The target is small ribosomal subunit protein bS20 from Chloroflexota.

Target sequence: MPAEKAHRRSKTKQLHNHSIMSETRTIVSAAKKAIASDEDTEQVQSLVNKAVQQLDKVAGKKLMHKNTAARSKSRLIASAKSATK

Starting antibody Fv, with VH and VL each numbered sequentially: VH: DVQLQESGPSLVKPSQTLSLTCSVTGDSITRRRWSWIRKFPGNRLEYMGFVKNKGDTSYNPSLKSRISITRDTSKNQYYLDLNSVTTEDTATYYCANNRNNYWGQGTLVTVSA VL: DIVLTQSPATLSVTPGNSVSLSCRASQSVKLEVHWYQQKSHESPRLLIKYGFLLLSGIPSRFSGSGSGTDFTLSINSVETEDFGMYFCQQSDDEIWTFGGGTKLEIK

Predicted complex (target, then binder):
Amino acid sequence: MPAEKAHRRSKTKQLHNHSIMSETRTIVSAAKKAIASDEDTEQVQSLVNKAVQQLDKVAGKKLMHKNTAARSKSRLIASAKSATK
Amino acid sequence: DVQLQESGPSLVKPSQTLSLTCSVTGDSITRRRWSWIRKFPGNRLEYMGFVKNKGDTSYNPSLKSRISITRDTSKNQYYLDLNSVTTEDTATYYCANNRNNYWGQGTLVTVSA
Amino acid sequence: DIVLTQSPATLSVTPGNSVSLSCRASQSVKLEVHWYQQKSHESPRLLIKYGFLLLSGIPSRFSGSGSGTDFTLSINSVETEDFGMYFCQQSDDEIWTFGGGTKLEIK
């Protein structure tokens, strides 16, 4: 029974982590598209903030390497800043 | 603030071309995209098409053989031409900016014999 | 074309009660759904972008949720000024499409 429960918990965790990564990719993609479409600055900033929050979440859960998350955040912030100029 | 205003005839006969002008102030039509949208009786909205920064256009496939959107950057205006209209083209026509947060007031165009 | 199906077509509500309006897309549109209010003789008013972002100046009783194919606009404690038409619109495709609308009316 212990090995069977450990297996179920591992599968549940794997599905949850996949869902979080999928959500993160969706939010990052939406932020990039909003930046490219010359959206209103307030709306772009809100999407970027949510994307940064998700990237920090996946890095904290070790679903993404912290350096990869940091680079993705930096690119988003720089892109958003450039679009408002 | 960006302002958009539609102008043109309120009555067009079947088989004629419906021609409308959108006058824009507060932003340049050389940037982003600028759209035409219509609302039919019964509250159905249809995105008709748009013109983007280099003058490129994209049209709703249902209208592609009949629609033309053009612009005059010196007047900061863009235009809708809809050919071969029928009574089913009776609608309120709006122009709107690329973010759809600024719309014109709308102009009702009736297609009637 | 991406078809957006809004339900219900008409929603009767007593002021003070809360409501939820549905927008369902024929395929995933990620977060690319935006909500508009249109009152009689007025142009559409943008309320929410990207499924959840409430625009500045829109009352906090409005909220949005969803992603992929199912999206919801919620109004907590409906006020008399909220009656009118509500439309969803997708921007995931090059040619944007609108839902058929939900009429919110006083019960």
């Amino acid at each position: 029974m212990p090995a069977e429960k450990a297996h179920r918990r591992s599968k549940t965790k794997q599905l949850h982590n996949h869902s979080i990564m999928s959500e993160t990719r969706t939010i990052v993609s939406a932020a990039k598209k909003a930046i490219a479409s010359d959206e209103d600055t307030e709306q772009v900033q809100s999407l970027v903030n949510k994307a940064v929050q998700q990237l920090d979440k996946v890095a904290g859960k070790k679903l993404m390497h912290k350096n990869t998350a940091a680079r993705s955040k930096s690119r988003l912030i720089a892109s958003a800043k450039s679009a408002t100029k | 603030d960006v302002q958009l205003q539609e102008s043109g005839p309120s009555l067009v006969k079947p088989s004629q071309t419906l021609s409308l002008t959108c006058s824009v102030t507060g932003d340049s039509i050389t940037r982003r995209r600028w759209s035409w949208i219509r609302k039919f009786p019964g509250n159905r909205l249809e995105y008709m098409g748009f013109v983007k920064n280099k003058g490129d256009t994209s049209y709703n496939p249902s209208l592609k053989s009949r629609i033309s959107i053009t612009r005059d950057t010196s007047k900061n205006q863009y235009y809708l031409d809809l050919n071969s209209v029928t009574t089913e083209d009776t609608a309120t026509y709006y122009c709107a900016n690329n973010r759809n947060n600024y719309w014109g007031q709308g102009t009702l165009v009736t297609v009637s014999a | 074309d991406i078809v957006l199906t809004q339900s219900p077509a008409t929603l009767s509500v007593t002021p003070g009660n809360s409501v939820s309006l549905s927008c369902r897309a024929s395929q995933s549109v990620k977060l690319e759904v935006h909500w508009y209010q249109q009152k009689s003789h007025e142009s559409p008013r943008l309320l929410i972008k990207y499924g959840f972002l409430l625009l500045s100046g829109i009352p906090s009783r409005f909220s949005g949720s969803g992603s992929g194919t199912d999206f919801t606009l919620s109004i907590n404690s409906v006020e008399t000024e909220d009656f009118g038409m509500y439309f969803c619109q997708q921007s995931d495709d090059e040619i944007w499409t609108f839902g058929g609308g939900t009429k919110l009316e006083i019960k």

All structures and binding effects here are computed estimates that only experiments could confirm.

## Trial 1: CDR-L1

If VL p.Leu31Phe is engineered into this binder, the target is predicted to find it a looser partner. VL Leu31 rests against Thr26, Ile27 and Ala30 on a target helix. The variant has no reliable pose, but a rigid aromatic ring may fit this patch less well than leucine. The starting design remains the parent.

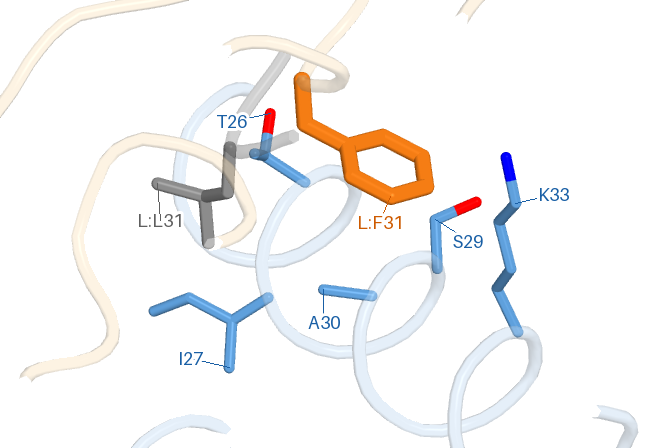
VL p.Leu31Phe is shown near target Thr26, Ile27 and Ala30, with the old side chain gray, the new one orange and target residues blue. The close-ups each come from a single predicted structure, whose polar contacts are dashed; the text follows the consensus of the predictions, so the two can differ.

## Trial 2: CDR-L1 and CDR-L2

Following VL p.Leu31Phe and p.Leu53Asn, the complex is predicted to be less stable. VL Leu53 normally lies against target Ser46 and Leu47, and asparagine offers that surface a polar amide instead of hydrocarbon. With the pose uncertain, we learn only that it does not rescue the phenylalanine. Neither is kept.

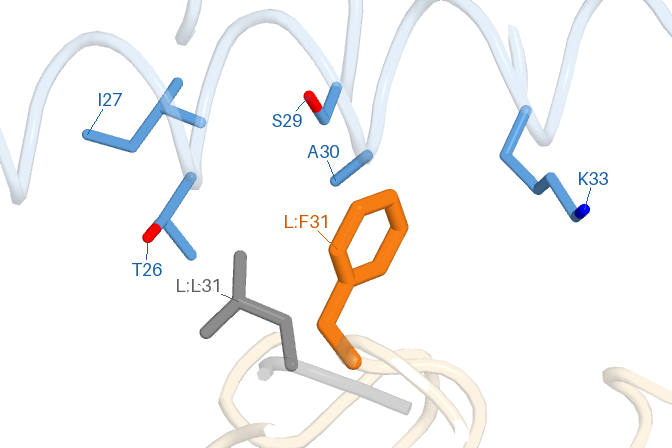
VL p.Leu31Phe is shown beside target Thr26, Ile27 and Ala30.

## Trial 3: CDR-L2

The substitution VL p.Ser56Asn underperforms the parent in the prediction. VL Ser56 only grazes target Glu42, and the variant cannot be placed with confidence. So faint a contact does not explain the loss, and serine stays.

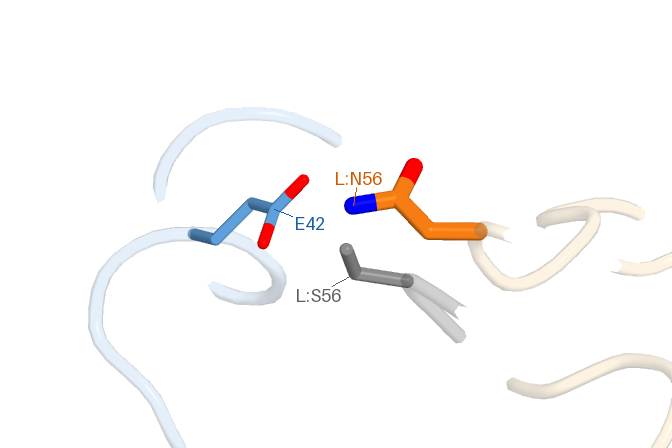
VL p.Ser56Asn is shown with target Glu42.

## Trial 4: CDR-H1

Honestly, the VH p.Arg31Ser mutant looks like a large improvement in the model. Neither side chain touches the target consistently, so the effect appears indirect. Salt bridges form from VH Arg32 to target Asp40, VH Arg99 to target Asp38 and VL Asp92 to target Lys33, while VH Arg99 stops packing against Asp40. Removing one of several consecutive arginines may let the others settle against the target's acidic loop. This variant becomes the parent.

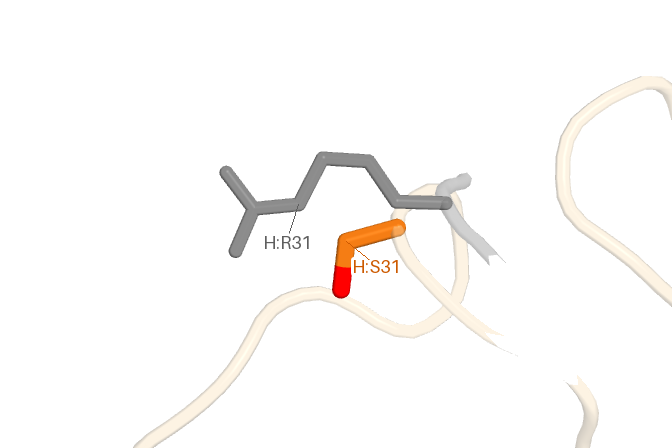
VH p.Arg31Ser is shown with the old binder laid onto the new pose and no target residue close enough to draw.

## Trial 5: CDR-H3 and CDR-L2

If VH p.Arg99Tyr, VL p.Tyr50Asp and VL p.Phe52Thr are introduced, the target is predicted to find the binder a far looser partner. In the parent, VH Arg99 pairs with target Asp38 and Glu39, VL Tyr50 hydrogen-bonds to Glu39 and covers Leu47, and VL Phe52 meets Ile27, Leu47 and Lys50. No dependable pose emerges. Lost charge pairing, a new acid near Glu39 and reduced nonpolar cover could all contribute. The parent stands.

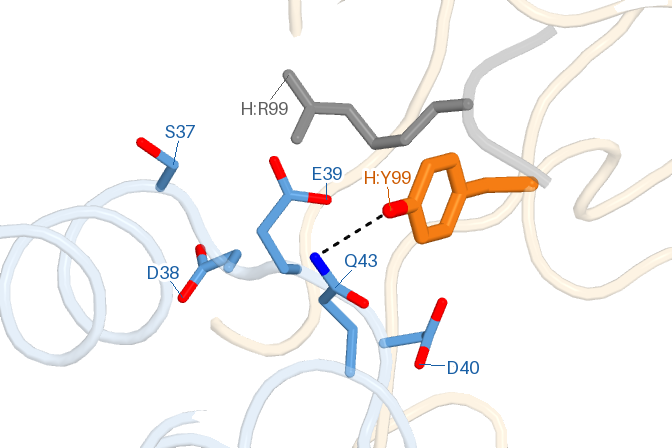
VH p.Arg99Tyr is shown with target Asp38, Glu39 and Asp40.

## Trial 6: CDR-L1 and CDR-L2

Following VL p.Lys30Leu, p.Tyr50Phe and p.Leu53Ile, the modelled complex is more stable. VL Lys30 merely brushes target Thr26, whereas leucine lies across Thr26, Ser29 and Ala30. VL Phe50 gives up the hydrogen bond to target Glu39 but packs against Glu39, Gln43 and Leu47. VL Ile53 keeps target Ser46 and trades Leu47 for Gln43.

Nearby, VL Leu31 leaves target Thr26 and reaches Leu47 and Lys50, while VH Arg99 loses its packing against Glu39 and VL Lys49 its packing against Gln43. Broader nonpolar cover of the helices is a plausible cause of the gain, though no substitution is isolated. All three carry forward.

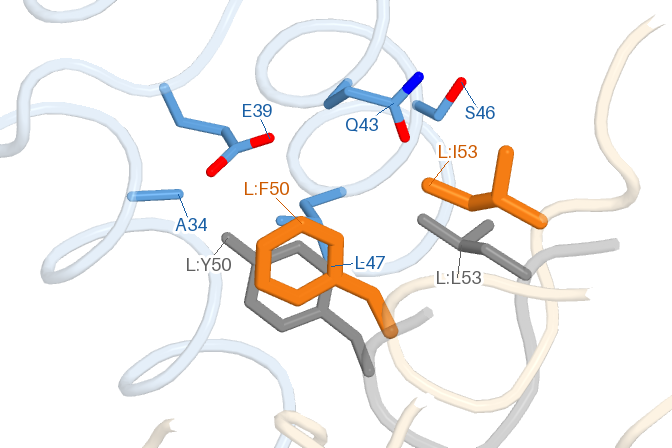
VL p.Tyr50Phe and p.Leu53Ile are shown with target Glu39, Gln43, Ser46 and Leu47.

## Trial 7: CDR-L2

The set VL p.Phe50Trp, p.Phe52Asp and p.Ile53Gln falls far short of the parent in the prediction. The original residues together cover target Glu39, Gln43, Ser46, Leu47 and Lys50. The variant's placement is unresolved, but enlarging one ring while making its neighbors charged or polar probably spoils the fit around Leu47. The set is dropped.

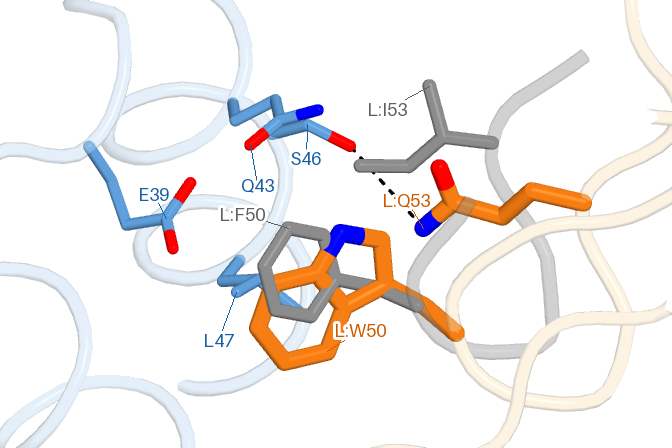
VL p.Phe50Trp and p.Ile53Gln are shown with target Glu39, Gln43, Ser46 and Leu47.

## Trial 8: CDR-L2 and CDR-L3

Honestly, the mutant with VL p.Phe52Leu and p.Asp92Thr looks like a big step backward in the model. VL Phe52 spans target Ser46, Leu47 and Lys50, and VL Asp92 holds target Lys33 by a salt bridge and a backbone hydrogen bond. Leucine lacks the flat ring and threonine the charge, but without a trustworthy pose the blame cannot be divided. Neither is retained.

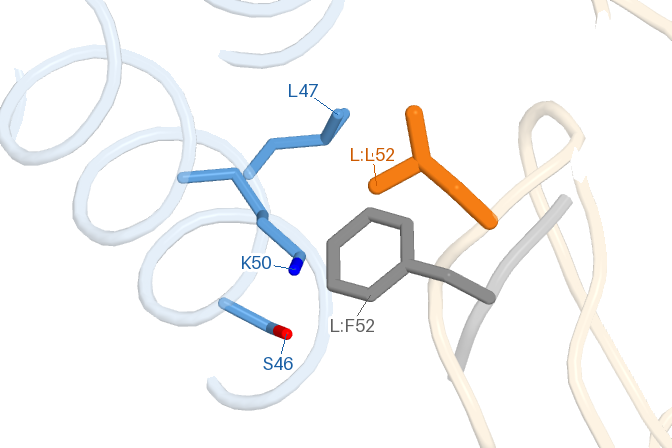
VL p.Phe52Leu is shown with target Ser46, Leu47 and Lys50.

## Trial 9: CDR-H1

If VH p.Ile29Val is built in, the target is expected to find the binder an essentially unchanged partner. Neither residue makes lasting contact with the target, and trimming one carbon here seems to be tolerated. The parent keeps isoleucine.

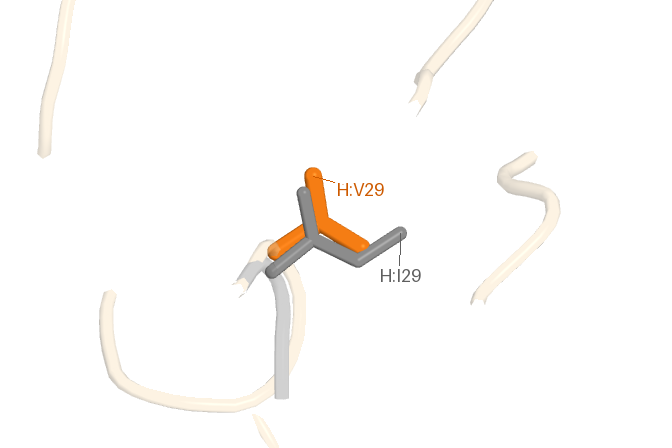
VH p.Ile29Val is shown with no target residue close enough to draw.

## Trial 10: Across the VL loops

Following VL p.Leu30Met, p.Leu55Ile and p.Asp92Glu, the computed complex is much less stable. VL Met30 keeps target Ser29 and Ala30 but exchanges Thr26 for Lys33, and VL Leu31 loses target Leu47. VL Ile55 skims target Gln43 where leucine had no steady contact, and VL Glu92 preserves aspartate's bonds to Lys33. Poorer CDR-L1 packing may matter, although these modest shifts hardly explain so large a loss. The parent is unchanged.

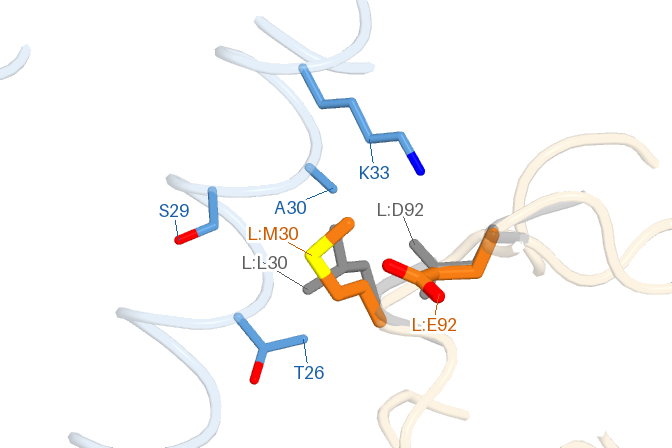
VL p.Leu30Met and p.Asp92Glu are shown with target Thr26, Ser29, Ala30 and Lys33.

## Trial 11: CDR-L1 and CDR-L2

The set VL p.Leu30Ile, p.Leu31Thr and p.Phe52Met is predicted to trail the parent badly. VL Leu30 lines one target helix, Phe52 lines the other, and Leu31 bridges them, touching target Ile27, Ala30, Leu47 and Lys50. No convincing pose is found. Threonine is probably too short and polar for that bridge, and the other replacements alter shape even though they stay nonpolar. None is kept.

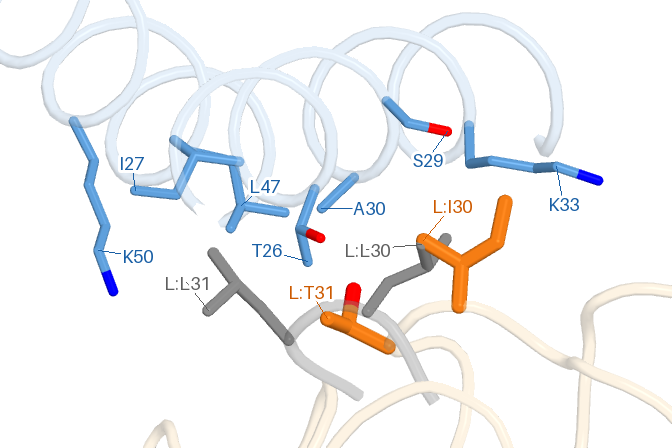
VL p.Leu30Ile and p.Leu31Thr are shown with target Thr26, Ile27, Ala30, Leu47 and Lys50.

## Trial 12: CDR-L2

Honestly, the VL p.Leu54Gln mutant looks like a wash in the model. Although it sits next to VL Ile53, neither leucine nor glutamine engages the target steadily, which likely explains why added polarity matters so little. Leucine stays.

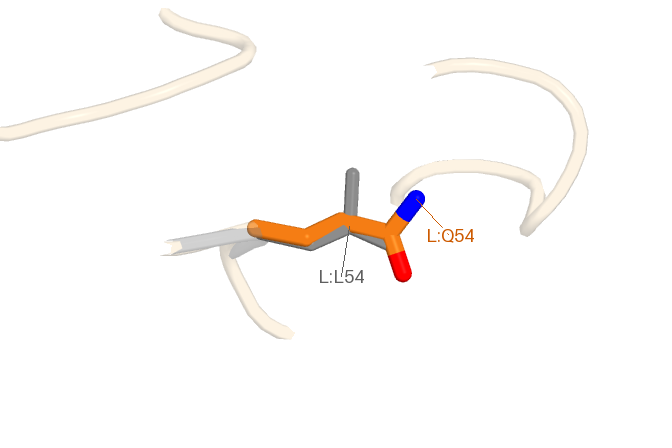
VL p.Leu54Gln is shown with no target residue near enough to draw.

## Trial 13: CDR-L2 and CDR-L3

If VL p.Phe50Tyr and p.Asp92His are engineered in, the target is predicted to find the binder a tighter partner. The restored VL Tyr50 packs against target Glu39, Gln43 and Leu47 just as phenylalanine does. VL His92 keeps the backbone hydrogen bond to target Lys33 and replaces the salt bridge with another hydrogen bond.

An acid is thus not required here, perhaps because VL Glu32 also pairs with Lys33. The contacts do not reveal which substitution brings the gain, and both enter the parent.

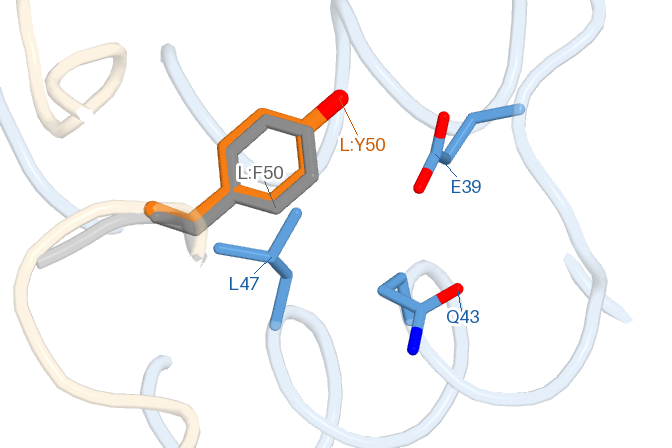
VL p.Phe50Tyr is shown with target Glu39, Gln43 and Leu47.

## Trial 14: CDR-L2 and CDR-L3

Following VL p.Tyr50His, p.Phe52Trp and p.Ser91Glu, the complex is predicted to be far less stable. VL His50 hydrogen-bonds to target Glu39 instead of packing against it, VL Trp52 keeps phenylalanine's contacts, and VL Ile53 loses target Gln43. Where VL Ser91 only grazes target Lys33, glutamate puts a negative charge close to Glu39. That repulsion is a likely culprit, though untested alone. The parent stands.

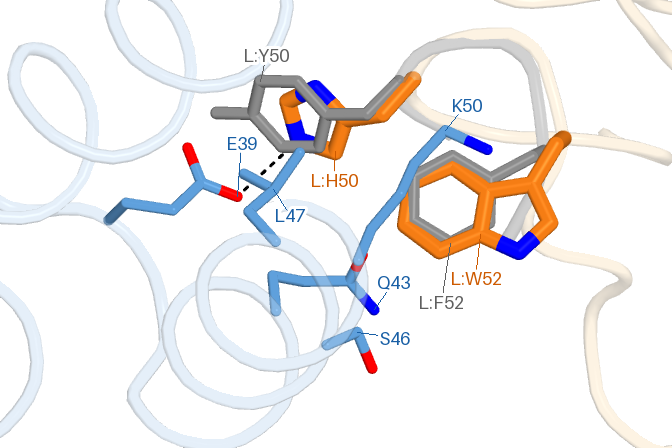
VL p.Tyr50His and p.Phe52Trp are shown with target Glu39, Gln43, Ser46, Leu47 and Lys50.

## Trial 15: VL loops and framework

The set VL p.Leu31Trp, p.Lys49Tyr and p.Ile53Ala greatly underperforms the parent in the prediction, and its pose is uncertain. Tyrosine cannot reproduce the salt bridge from framework VL Lys49 to target Glu39, and alanine offers little to cover target Gln43 and Ser46. Tryptophan may crowd the space VL Leu31 fills between the helices, consistent with the earlier phenylalanine result. The set is discarded.

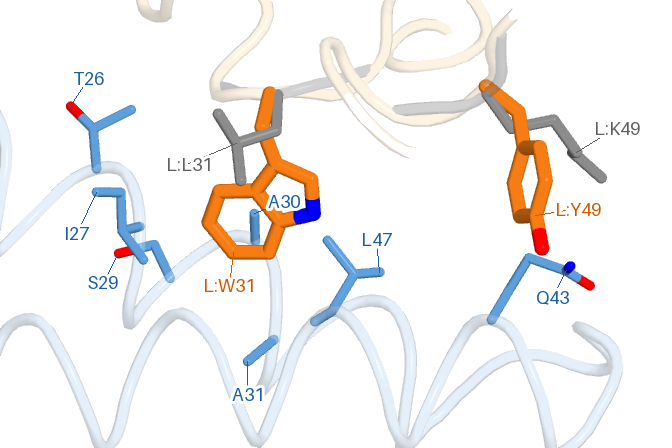
VL p.Leu31Trp and p.Lys49Tyr are shown on the earlier design's pose with target Ile27, Ala30, Gln43 and Leu47.

## Trial 16: VL framework and CDR-L2

Honestly, the mutant with VL p.Lys49Asn, p.Tyr50Trp and p.Phe52Tyr looks like a step backward in the model. VL Asn49 hydrogen-bonds to target Gln43 but forfeits the Glu39 salt bridge. VL Trp50 leaves target Gln43, reaches Ala30 and Ala34, and hydrogen-bonds to Glu39. VL Tyr52 adds hydrogen bonds to target Ser46 and the Leu47 backbone, while VL Leu31 loses Leu47. The new bonds apparently do not repay the lost charge pair and packing, so the parent stays.

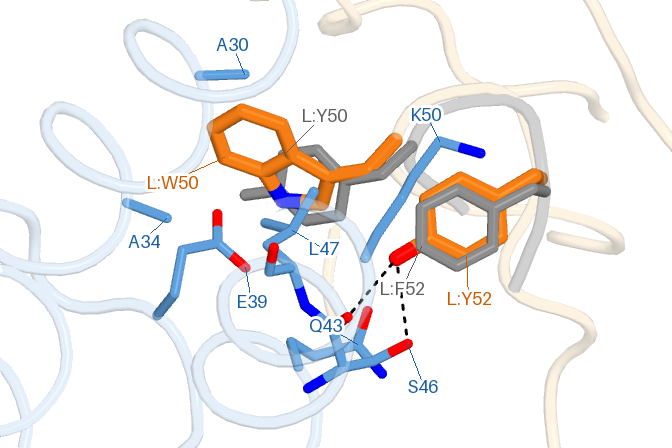
VL p.Tyr50Trp and p.Phe52Tyr are shown with target Ala30, Ala34, Glu39, Ser46 and Leu47.

## Trial 17: VL framework and CDR-L2

If VL p.Lys49Ile, p.Phe52Gln and p.Ile53Gly are introduced, the target is expected to find the binder a much looser partner. Together they remove the charge facing target Glu39, the ring over Leu47 and the side chain covering Gln43 and Ser46. Any of these could matter, and the variant cannot be positioned reliably. None carries forward.

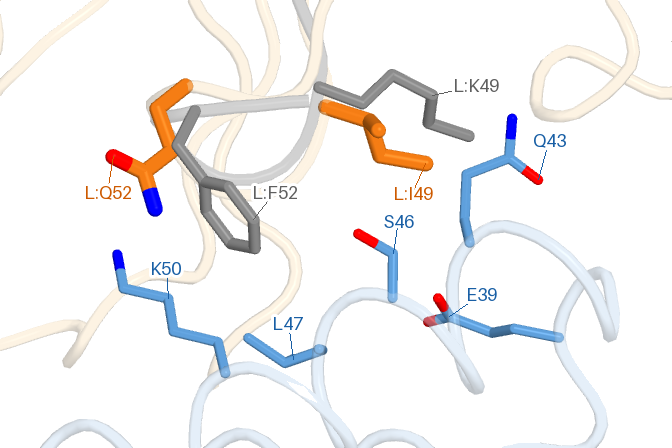
VL p.Phe52Gln and p.Lys49Ile are shown with target Glu39, Gln43, Ser46, Leu47 and Lys50.

## Trial 18: CDR-H3 and CDR-L2

Following VH p.Arg99Phe and VL p.Phe52Gly, the modelled complex is far less stable. VH Phe99 rests on target Gln43 in place of arginine's salt bridges to Asp38 and Glu39, and VL Gly52 has no lasting contact. The pose shifts, separating VL Lys49 and Tyr50 from target Glu39, and VL Leu31 from Leu47. Weakening the hold on both loop and helix probably lets the binder slide. The parent is retained.

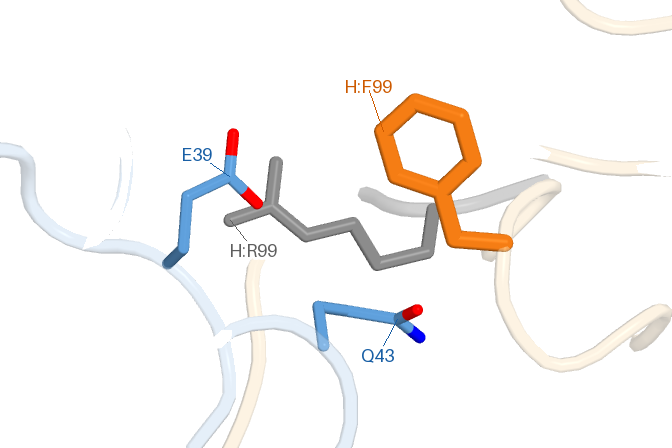
VH p.Arg99Phe is shown with target Glu39 and Gln43, with the old binder laid onto the new pose.

## The resulting design

The best design comes from trial 13 and carries VH p.Arg31Ser with VL p.Lys30Leu, p.Leu53Ile and p.Asp92His. It is predicted to bind far better than the start, with a confidently modelled interface.

Final sequence: VH: DVQLQESGPSLVKPSQTLSLTCSVTGDSITSRRWSWIRKFPGNRLEYMGFVKNKGDTSYNPSLKSRISITRDTSKNQYYLDLNSVTTEDTATYYCANNRNNYWGQGTLVTVSA VL: DIVLTQSPATLSVTPGNSVSLSCRASQSVLLEVHWYQQKSHESPRLLIKYGFILLSGIPSRFSGSGSGTDFTLSINSVETEDFGMYFCQQSHDEIWTFGGGTKLEIK

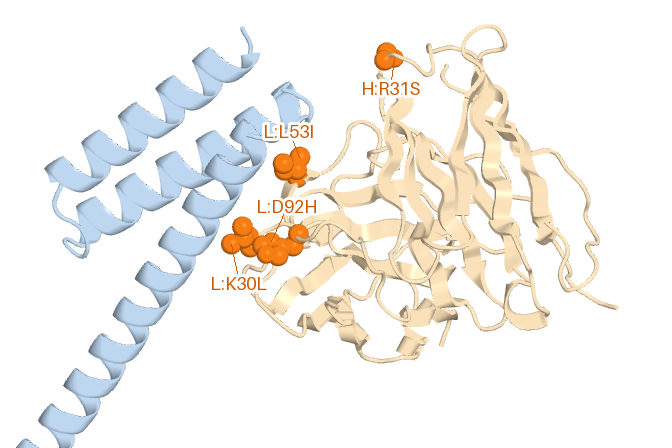
The final complex is shown with the target pale blue, the binder pale orange and side chains that differ from the start as orange spheres.

## What this target wants

The predictions favor positive charge against the target's acidic loop: VH Arg33 pairs with Asp38, VH Arg99 with Asp38 and Glu39, and VL Lys49 with Glu39. Position matters, since VH 31, outside the contacts, does much better as serine than as arginine.

On the helices, they favor well-fitted nonpolar side chains. VL Leu30 covers target Thr26, Ser29 and Ala30, VL Leu31 bridges Ile27 and Leu47, and VL Tyr50, Phe52 and Ile53 cover the stretch from Gln43 to Lys50. Phenylalanine also serves at VL 50. Target Lys33 takes a salt bridge from VL Glu32 and hydrogen bonds from VL His92.

The predictions disfavor a bulky ring at VL 31, acids near target Glu39, loss of the charge at VH 99 or VL 49, replacement of VL Phe52, and tiny or polar residues at VL 53. Apart from phenylalanine at VL 31, these warnings rest on combined substitutions, so individual costs remain uncertain.